Tuning a minibinder against Ureaplasma thymidine kinase

The surface this binder covers is a mostly helical patch on thymidine kinase from Ureaplasma urealyticum serovar 10, where hydrophobic side chains lie among charged and polar ones. The binder is a helical miniprotein of 64 residues. All structures and outcomes here come from computation, and none from experiment.

Target sequence: MAKAHAFSKKVGWIELITGPMFAGKTAELIRRLHRLEYADVKYLVFKPRIDTRSTQNIKSRTGTSLPSIEVENAPEILSYIMSDNFDNEIKVIGIDEVQFFDDRICEVANILAENGFVVIISGLDKNFKGEPFGPIAKLFAYADKITKLTAICNECGAEATHSLRKIDGKYANYDDEIVKIGCQEFYSAVCRHHHKVPNRPYLNANSEEFIRFFKNKKRNKNV

Starting binder: MDILLRIFNLLKKLARGDITDDEAKELVKALDKASKSELEIVDDIVSKNPKLKKKFEEVIERFR

Structure prediction before any mutation:
Amino acid sequence: MAKAHAFSKKVGWIELITGPMFAGKTAELIRRLHRLEYADVKYLVFKPRIDTRSTQNIKSRTGTSLPSIEVENAPEILSYIMSDNFDNEIKVIGIDEVQFFDDRICEVANILAENGFVVIISGLDKNFKGEPFGPIAKLFAYADKITKLTAICNECGAEATHSLRKIDGKYANYDDEIVKIGCQEFYSAVCRHHHKVPNRPYLNANSEEFIRFFKNKKRNKNV
Amino acid sequence: MDILLRIFNLLKKLARGDITDDEAKELVKALDKASKSELEIVDDIVSKNPKLKKKFEEVIERFR
């Protein structure tokens, strides 16, 4: 961080820490930020507000925490940087729970880096369906350094790459809400083999959807 | 991105009170070149900071 500024022209860079739930993403973010304290480098952490309650910390699974500022959207981070509340000695910006921002976080992170900030971002790579979560796929392209973590599969102990959602012993349905407030206890980390999402459209056995698709294609040609 | 980055840097100067008349004119020109999505980002930045919002509106009125 500080050494990279000594090598560069007054621009920063973007680091991304990603992976499934329980992979240690927030702990890794906190670890990197704590190391800066030994170098007397000041930092500030943002996270998205996902309900009406305000929380003032990011916390790792092991209980380590740092103060954070909740924002309603990605541009508000830039608004904060320009406010009287912002300490101009801050050189590093942490962003946790990035999956809850929209794609504008990519432009925000880039603007911060161009303005000399080191931006360290953490968040989920996949939602419970096993699909890219929010801006993560686009953010991959903006990141200069990427750390993709895994967890331990709750079923078999293999490397876990997916977040499994179960509510009252039942797997979450493909059509269920991606963001479900207050539901962290319903998740576990699993490997690809043990990941299940009922009613996924392309996993129906004995479905005749392809027959209907090709029949409709012939009809469209006769129009 | 180049337009939005330039607008942000000019907004920083506006917020600090360091903006010159030439830079304020440049801000208006950059806003005129910005896409709708870029203008929406600018609006979100400005609307969360009342002092900046007031200065921004003054620049628009003066140099439009």
């Amino acid at each position: 961080m500080a050494k990279a500024h000594a090598f560069s022209k007054k621009v920063g860079w973007i680091e991304l820490i990603t992976g499934p739930m329980f992979a240690g993403k927030t702990a890794e973010l906190i670890r990197r930020l704590h190391r800066l304290e030994y170098a007397d480098v000041k930092y500030l952490v943002f996270k998205p507000r996902i309900d009406t309650r305000s929380t003032q910390n990011i916390k790792s699974r092991t209980g380590t925490s740092l103060p954070s500022i909740e924002v309603e959207n990605a541009p508000e981070i830039l608004s904060y940087i320009m406010s009287d509340n912002f300490d101009n000695e801050i050189k590093v910006i942490g962003i946790d729970e990035v999956q809850f921002f929209d794609d504008r976080i990519c432009e925000v992170a880039n603007i911060l880096a161009e303005n000399g900030f080191v931006v360290i971002i953490s968040g989920l790579d996949k939602n419970f369906k096993g699909e890219p979560f929010g801006p993560i796929a686009k953010l991959f392209a903006y990141a200069d350094k990427i750390t993709k973590l895994t967890a331990i599969c709750n079923e078999c102990g293999a490397e876990a790459t997916h977040s499994l959602r179960k509510i009252d012993g039942k797997y979450a349905n493909y059509d269920d809400e991606i963001v479900k407030i207050g539901c962290q206890e319903f998740y576990s980390a699993v490997c690809r083999h043990h990941h299940k999402v009922p009613n996924r459209p392309y996993l129906n056995a004995n479905s005749e959807e392809f027959i209907r698709f090709f029949k409709n294609k012939k009809r469209n040609k006769n129009v | 991105m180049d337009i939005l980055l330039r607008i942000f840097n000019l907004l920083k100067k506006l917020a600090r009170g360091d903006i010159t008349d030439d830079e304020a004119k440049e801000l208006v020109k950059a806003l005129d070149k910005a896409s709708k999505s870029e203008l929406e980002i600018v609006d979100d930045i400005v609307s969360k900071n009342p002092k900046l919002k007031k200065k921004f509106e003054e620049v628009i009125e003066r140099f439009r």

In the starting model, the binder's first helix lays Leu4, Leu5, Phe8, Leu11 and Lys12 across a surface that includes the target's Leu78, Met82, Ile111 and Asn115. From the third helix, Ile41, Asp44 and Ile45 gather around target Pro75. Salt bridges join binder Asp44 to target Arg104, and binder Lys51 to target Asp84.

Each trial mutates the template, meaning the best design so far, and is judged against it.

1. Does the S37Y variant gain or lose affinity relative to the starting template? Result: it gains predicted affinity. Ser37, in the binder's third helix, has no lasting contact with the target. Tyrosine reaches far enough to rest against target Arg104 and Glu107 and to hydrogen bond with the glutamate. A broad ring with a polar tip probably suits these long, charged side chains. S37Y joins the template.

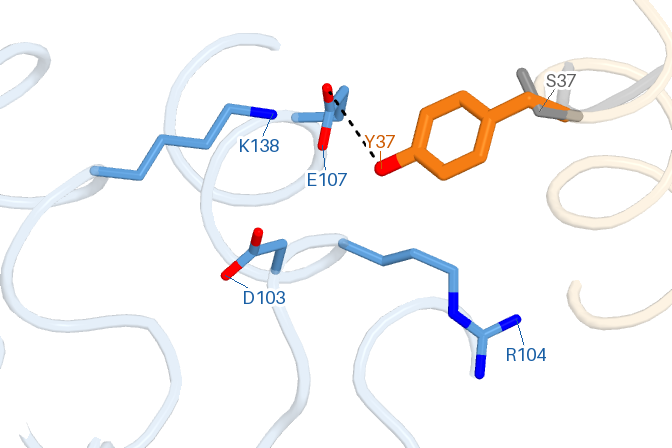
S37Y beside target Asp103, Arg104, Glu107 and Lys138, with the old side chain gray, the new one orange and target residues blue. Throughout, dashed lines are the polar contacts of just the one model drawn; only those that persist from model to model count as bonds in the text.

2. How would L11I change the binder's engagement with the target? Result: it greatly weakens predicted engagement. Both side chains touch target Met82 from the first helix. Elsewhere, binder Lys51 loses its salt bridge to target Asp84, although new contacts form with target Glu76, Met82 and Asn88. Isoleucine branches closer to the backbone and may fit the helix less comfortably, but the contacts do not explain so large a drop. Leu11 stays.

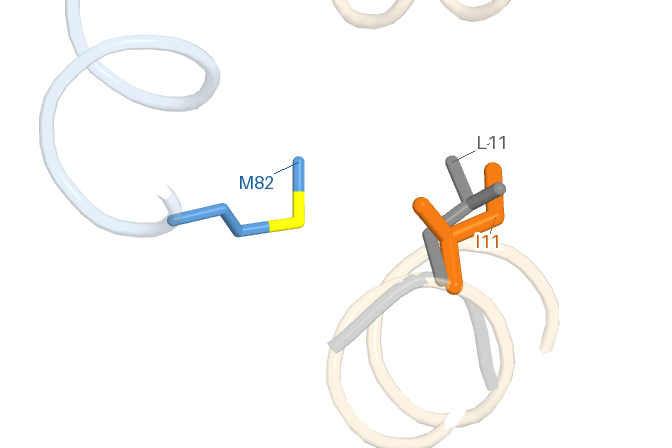
L11I beside target Met82.

3. Is K12Q affinity-enhancing, affinity-reducing or affinity-neutral? Result: about neutral in the prediction. Lys12, in the binder's first helix, leans on target Met82 and hydrogen bonds to target Asn115. Glutamine keeps the former contact and drops the latter, which suggests that this hydrogen bond adds little. The template keeps lysine.

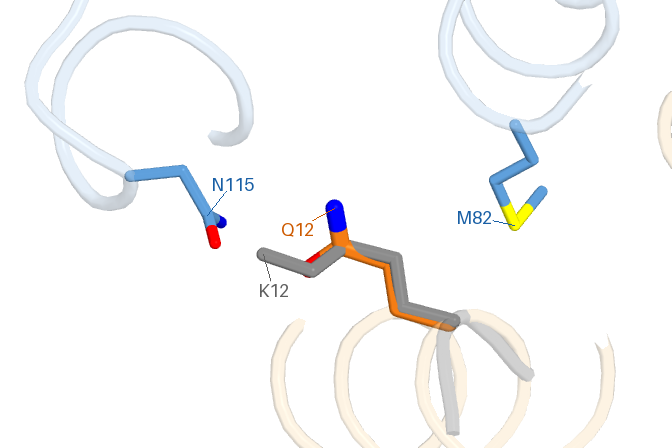
K12Q with target Met82 and Asn115.

4. Does L5Q lose or gain affinity compared with the template? Result: it loses predicted affinity. Leu5, in the binder's first helix, lies against target Ile111 and Glu114, whereas glutamine meets only Ile111. Binder Asn9 also loses its hydrogen bond to target Asn115. These losses may outweigh a new contact between binder Lys48 and target Glu72. Leucine is retained.

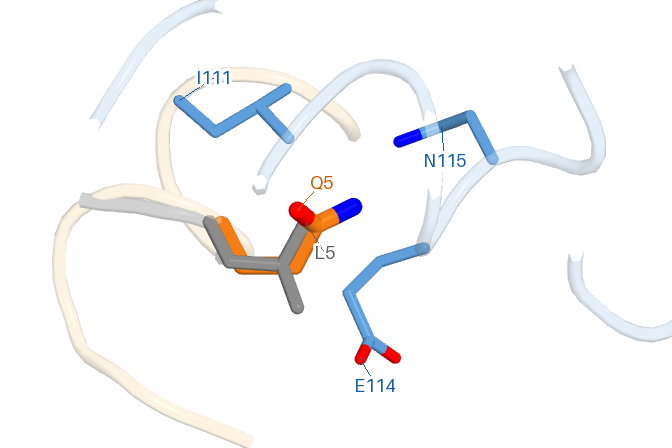
L5Q with target Ile111, Glu114 and Asn115.

5. What would K48G do to engagement with the target? Result: it strengthens modelled engagement. Lys48, at the end of the binder's third helix, rests on target Glu76, while glycine only grazes target Ser79. Binder Asn49 now hydrogen bonds to the backbone of Ser79, and binder Ile45 stops packing against that serine. The benefit therefore looks indirect, perhaps from letting the adjoining loop settle differently. K48G is carried forward.

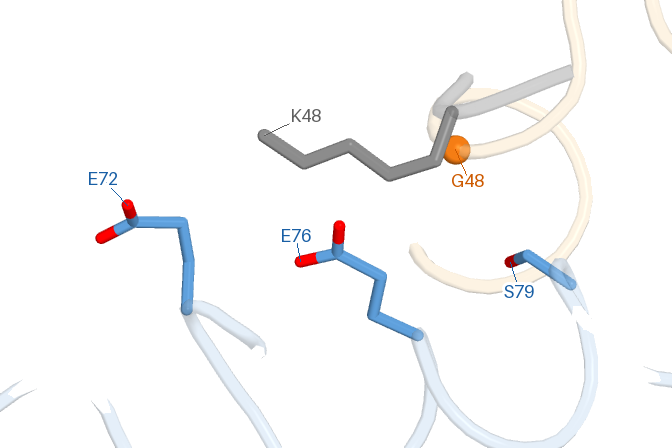
K48G near target Glu72, Glu76 and Ser79.

6. Are F8Y and Y37E together enhancing, reducing or neutral for affinity? Result: strongly reducing, by prediction. In the binder's first helix, Tyr8 touches target Leu78, Met82, Ile111 and Asn115, as phenylalanine does. Binder Glu37 gives up the tyrosine's hold on target Arg104 and Glu107, and the bond from binder Asn49 to target Ser79 disappears. A hydroxyl in hydrophobic surroundings could be costly, as could the missing ring at position 37, but this trial cannot separate them. Neither mutation is kept.

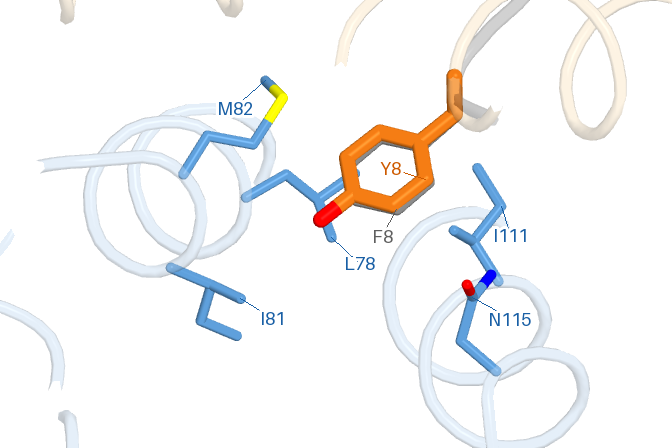
F8Y among target Leu78, Ile81, Met82, Ile111 and Asn115.

7. Does affinity rise or fall with F8M? Result: predicted affinity falls sharply. Methionine still reaches target Leu78, Met82 and Ile111 but misses Asn115, and binder Leu11 comes away from target Met82. Being hydrophobic seems insufficient here, since a flexible chain probably fills the space less well than a flat ring. Phe8 stays in the binder.

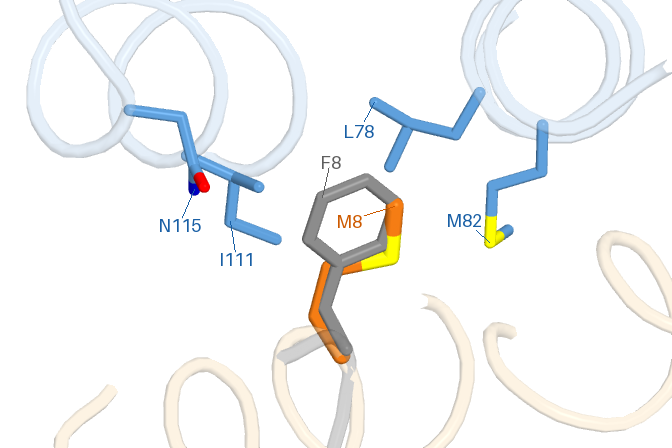
F8M with target Leu78, Met82, Ile111 and Asn115.

8. How would F8S alter the binder's engagement? Result: it greatly weakens predicted engagement. With serine replacing the ring that spans target Leu78, Met82, Ile111 and Asn115, the binder cannot be placed reliably, so its new contacts are uncertain. A small polar side chain presumably leaves that patch poorly covered. The template is unchanged.

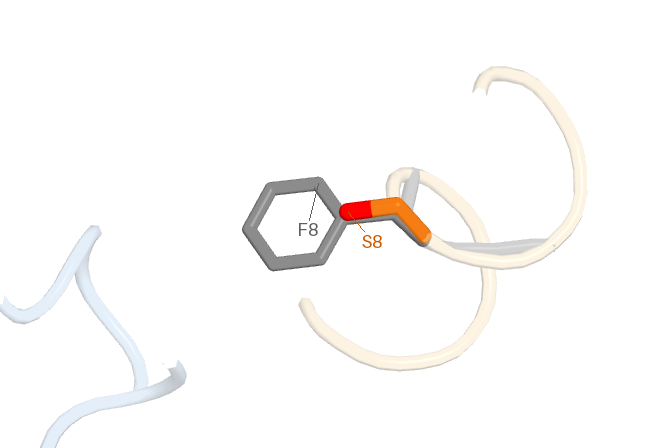
F8S, with the old binder laid onto the new pose and no target residue near enough to draw.

9. Does A15V count as affinity-enhancing, affinity-reducing or neutral? Result: slightly enhancing in the model. Ala15, in the binder's first helix, only brushes target Met82, whereas valine sits against it. A little more hydrophobic contact plausibly accounts for the small gain. A15V enters the template.

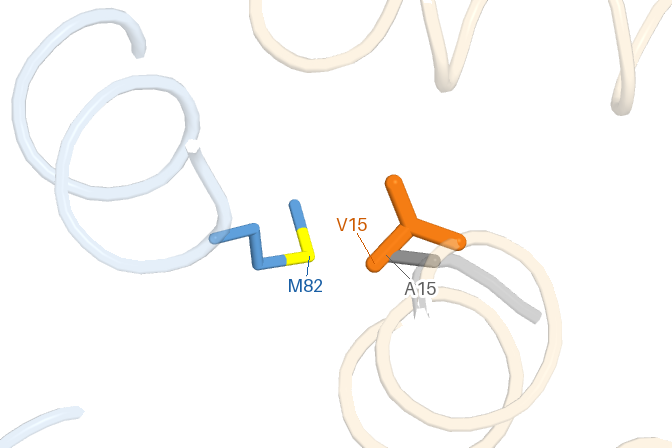
A15V beside target Met82.

10. Does a variant with L5N and F8T gain or lose affinity? Result: it loses predicted affinity. Binder Asn5 trades leucine's contacts with target Ile111 and Glu114 for a hydrogen bond to Asn115. Binder Thr8 touches only target Ile111, where phenylalanine in this template also reaches Leu78, Ile81, Met82 and Asn115. Binder Met1 lets go of the target too, although Ile45 picks up target Met82. Reduced hydrophobic coverage is a likely cause, but neither mutation can be blamed alone. Both are dropped.

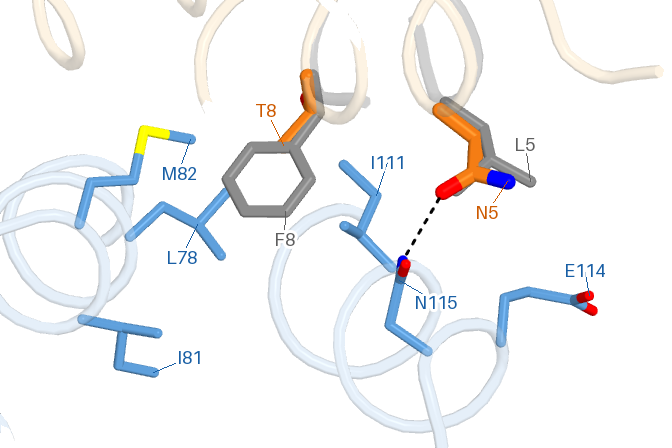
F8T and L5N with target Leu78, Ile81, Met82, Ile111, Glu114 and Asn115.

11. How would E40S with P50A change engagement? Result: the pair strengthens predicted engagement. Glu40, in the binder's third helix, hardly meets target Arg104, while serine hydrogen bonds to it, with backbone as well as side-chain atoms involved. Binder Tyr37 adds hydrogen bonds to target Lys138 and the backbone of Asp103 and Arg104, while binder Met1 leaves target Tyr142. Position 50, in the fourth helix, has no stable target contact before or after. The smaller serine may allow a closer fit, but an indirect effect of P50A cannot be excluded. Both are carried forward.

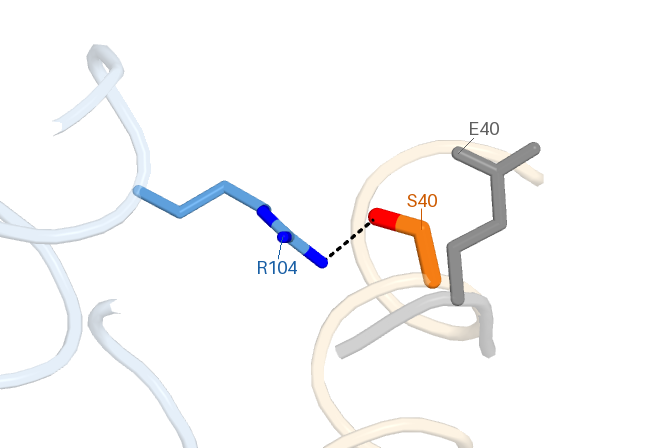
E40S beside target Arg104.

12. On this template, does L5Q lose or gain affinity? Result: neither, as predicted affinity is about the same. This time glutamine preserves leucine's contacts with target Ile111 and Glu114 and adds a hydrogen bond to Asn115, while binder Tyr37 loses its bond to the target's Asp103 backbone. The fuller contacts may explain the difference from trial 4, a reminder that a mutation's effect can depend on the rest of the design. Leu5 remains.

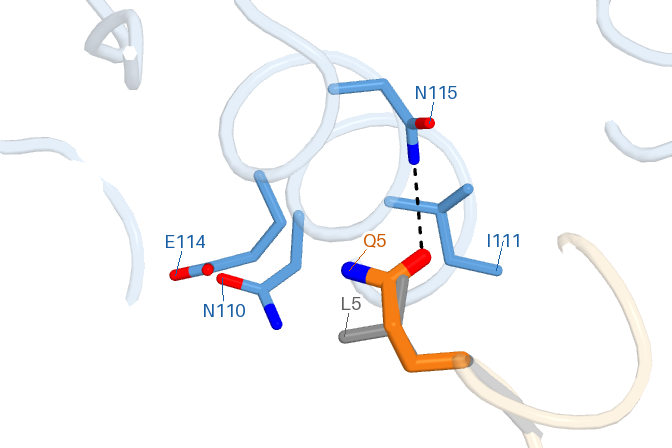
L5Q with target Asn110, Ile111, Glu114 and Asn115.

13. What would L5H and A30L do to engagement? Result: they leave modelled engagement essentially unchanged. Histidine hydrogen bonds to target Glu114 and Asn115 but gives up leucine's contact with Ile111. Position 30, in the binder's second helix, stays off the interface. Binder Leu11 regains target Met82, while hydrogen bonds from binder Tyr37 to target Asp103 and from binder Ser40 to target Arg104 are lost. The gains and losses may simply cancel. Neither mutation is adopted.

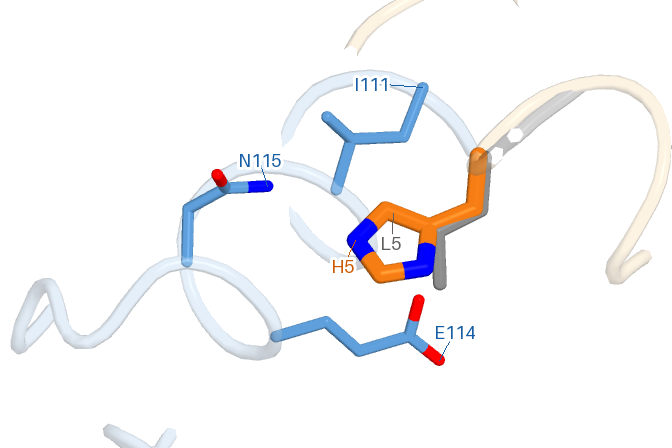
L5H with target Ile111, Glu114 and Asn115.

14. Is M1L with G48H affinity-enhancing, affinity-reducing or affinity-neutral? Result: predicted to be about neutral. At the binder's N-terminus, leucine keeps methionine's contact with target Asn110 and adds Glu107. Binder His48 hydrogen bonds to target Glu72 and rests on Glu76, where glycine only skims Ser79. Other contacts shift both ways: binder Leu11 replaces Val15 against target Met82, binder Asp44 bonds to target Asn73, and binder Tyr37 and Ser40 lose some hydrogen bonding. The exchange appears roughly even, and the template stands.

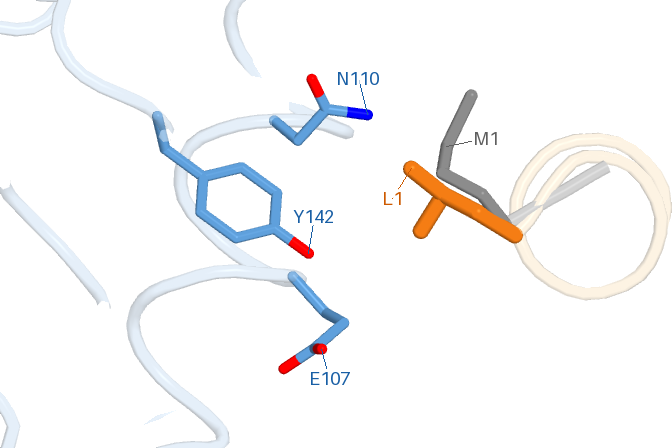
M1L near target Glu107, Asn110 and Tyr142.

The best design is the one from trial 11, carrying A15V, S37Y, E40S, K48G and P50A. It is predicted to be far better than the starting binder, and its interface is modelled with confidence.

Final binder: MDILLRIFNLLKKLVRGDITDDEAKELVKALDKASKYELSIVDDIVSGNAKLKKKFEEVIERFR

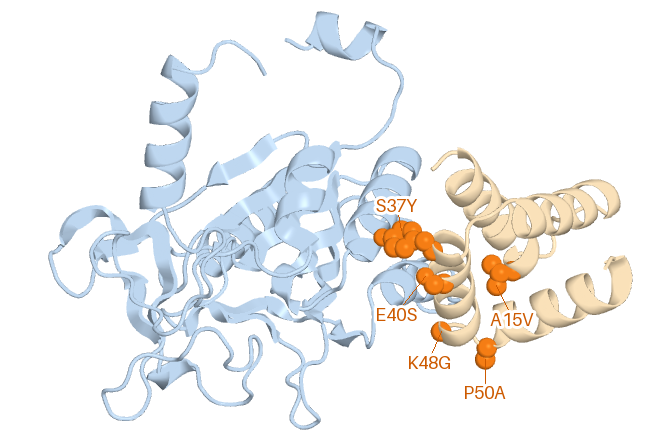
The final complex, with the target pale blue, the binder pale orange and side chains that differ from the start as orange spheres.

What does this target want from a binder? On the first helix, the predictions favor phenylalanine at position 8, covering target Leu78, Met82, Ile111 and Asn115. They prefer leucine to isoleucine at 11 and, slightly, valine to alanine at 15, both close to target Met82. Leucine is the dependable choice at 5, though polar residues that hydrogen bond to target Asn115 are tolerated in the final background.

On the third helix, they favor tyrosine at 37 against target Arg104 and Glu107, serine at 40 (tested only alongside Ala50) and glycine at 48. Binder Leu4, Ile41, Ile45 and Leu52 supply further packing, and Asp44 and Lys51 supply salt bridges, though none of these is tested by mutation. The predictions argue against replacing the binder's Phe8, since every variant without it fares worse, and against assuming that a new hydrogen bond will improve a design when other contacts are lost along the way.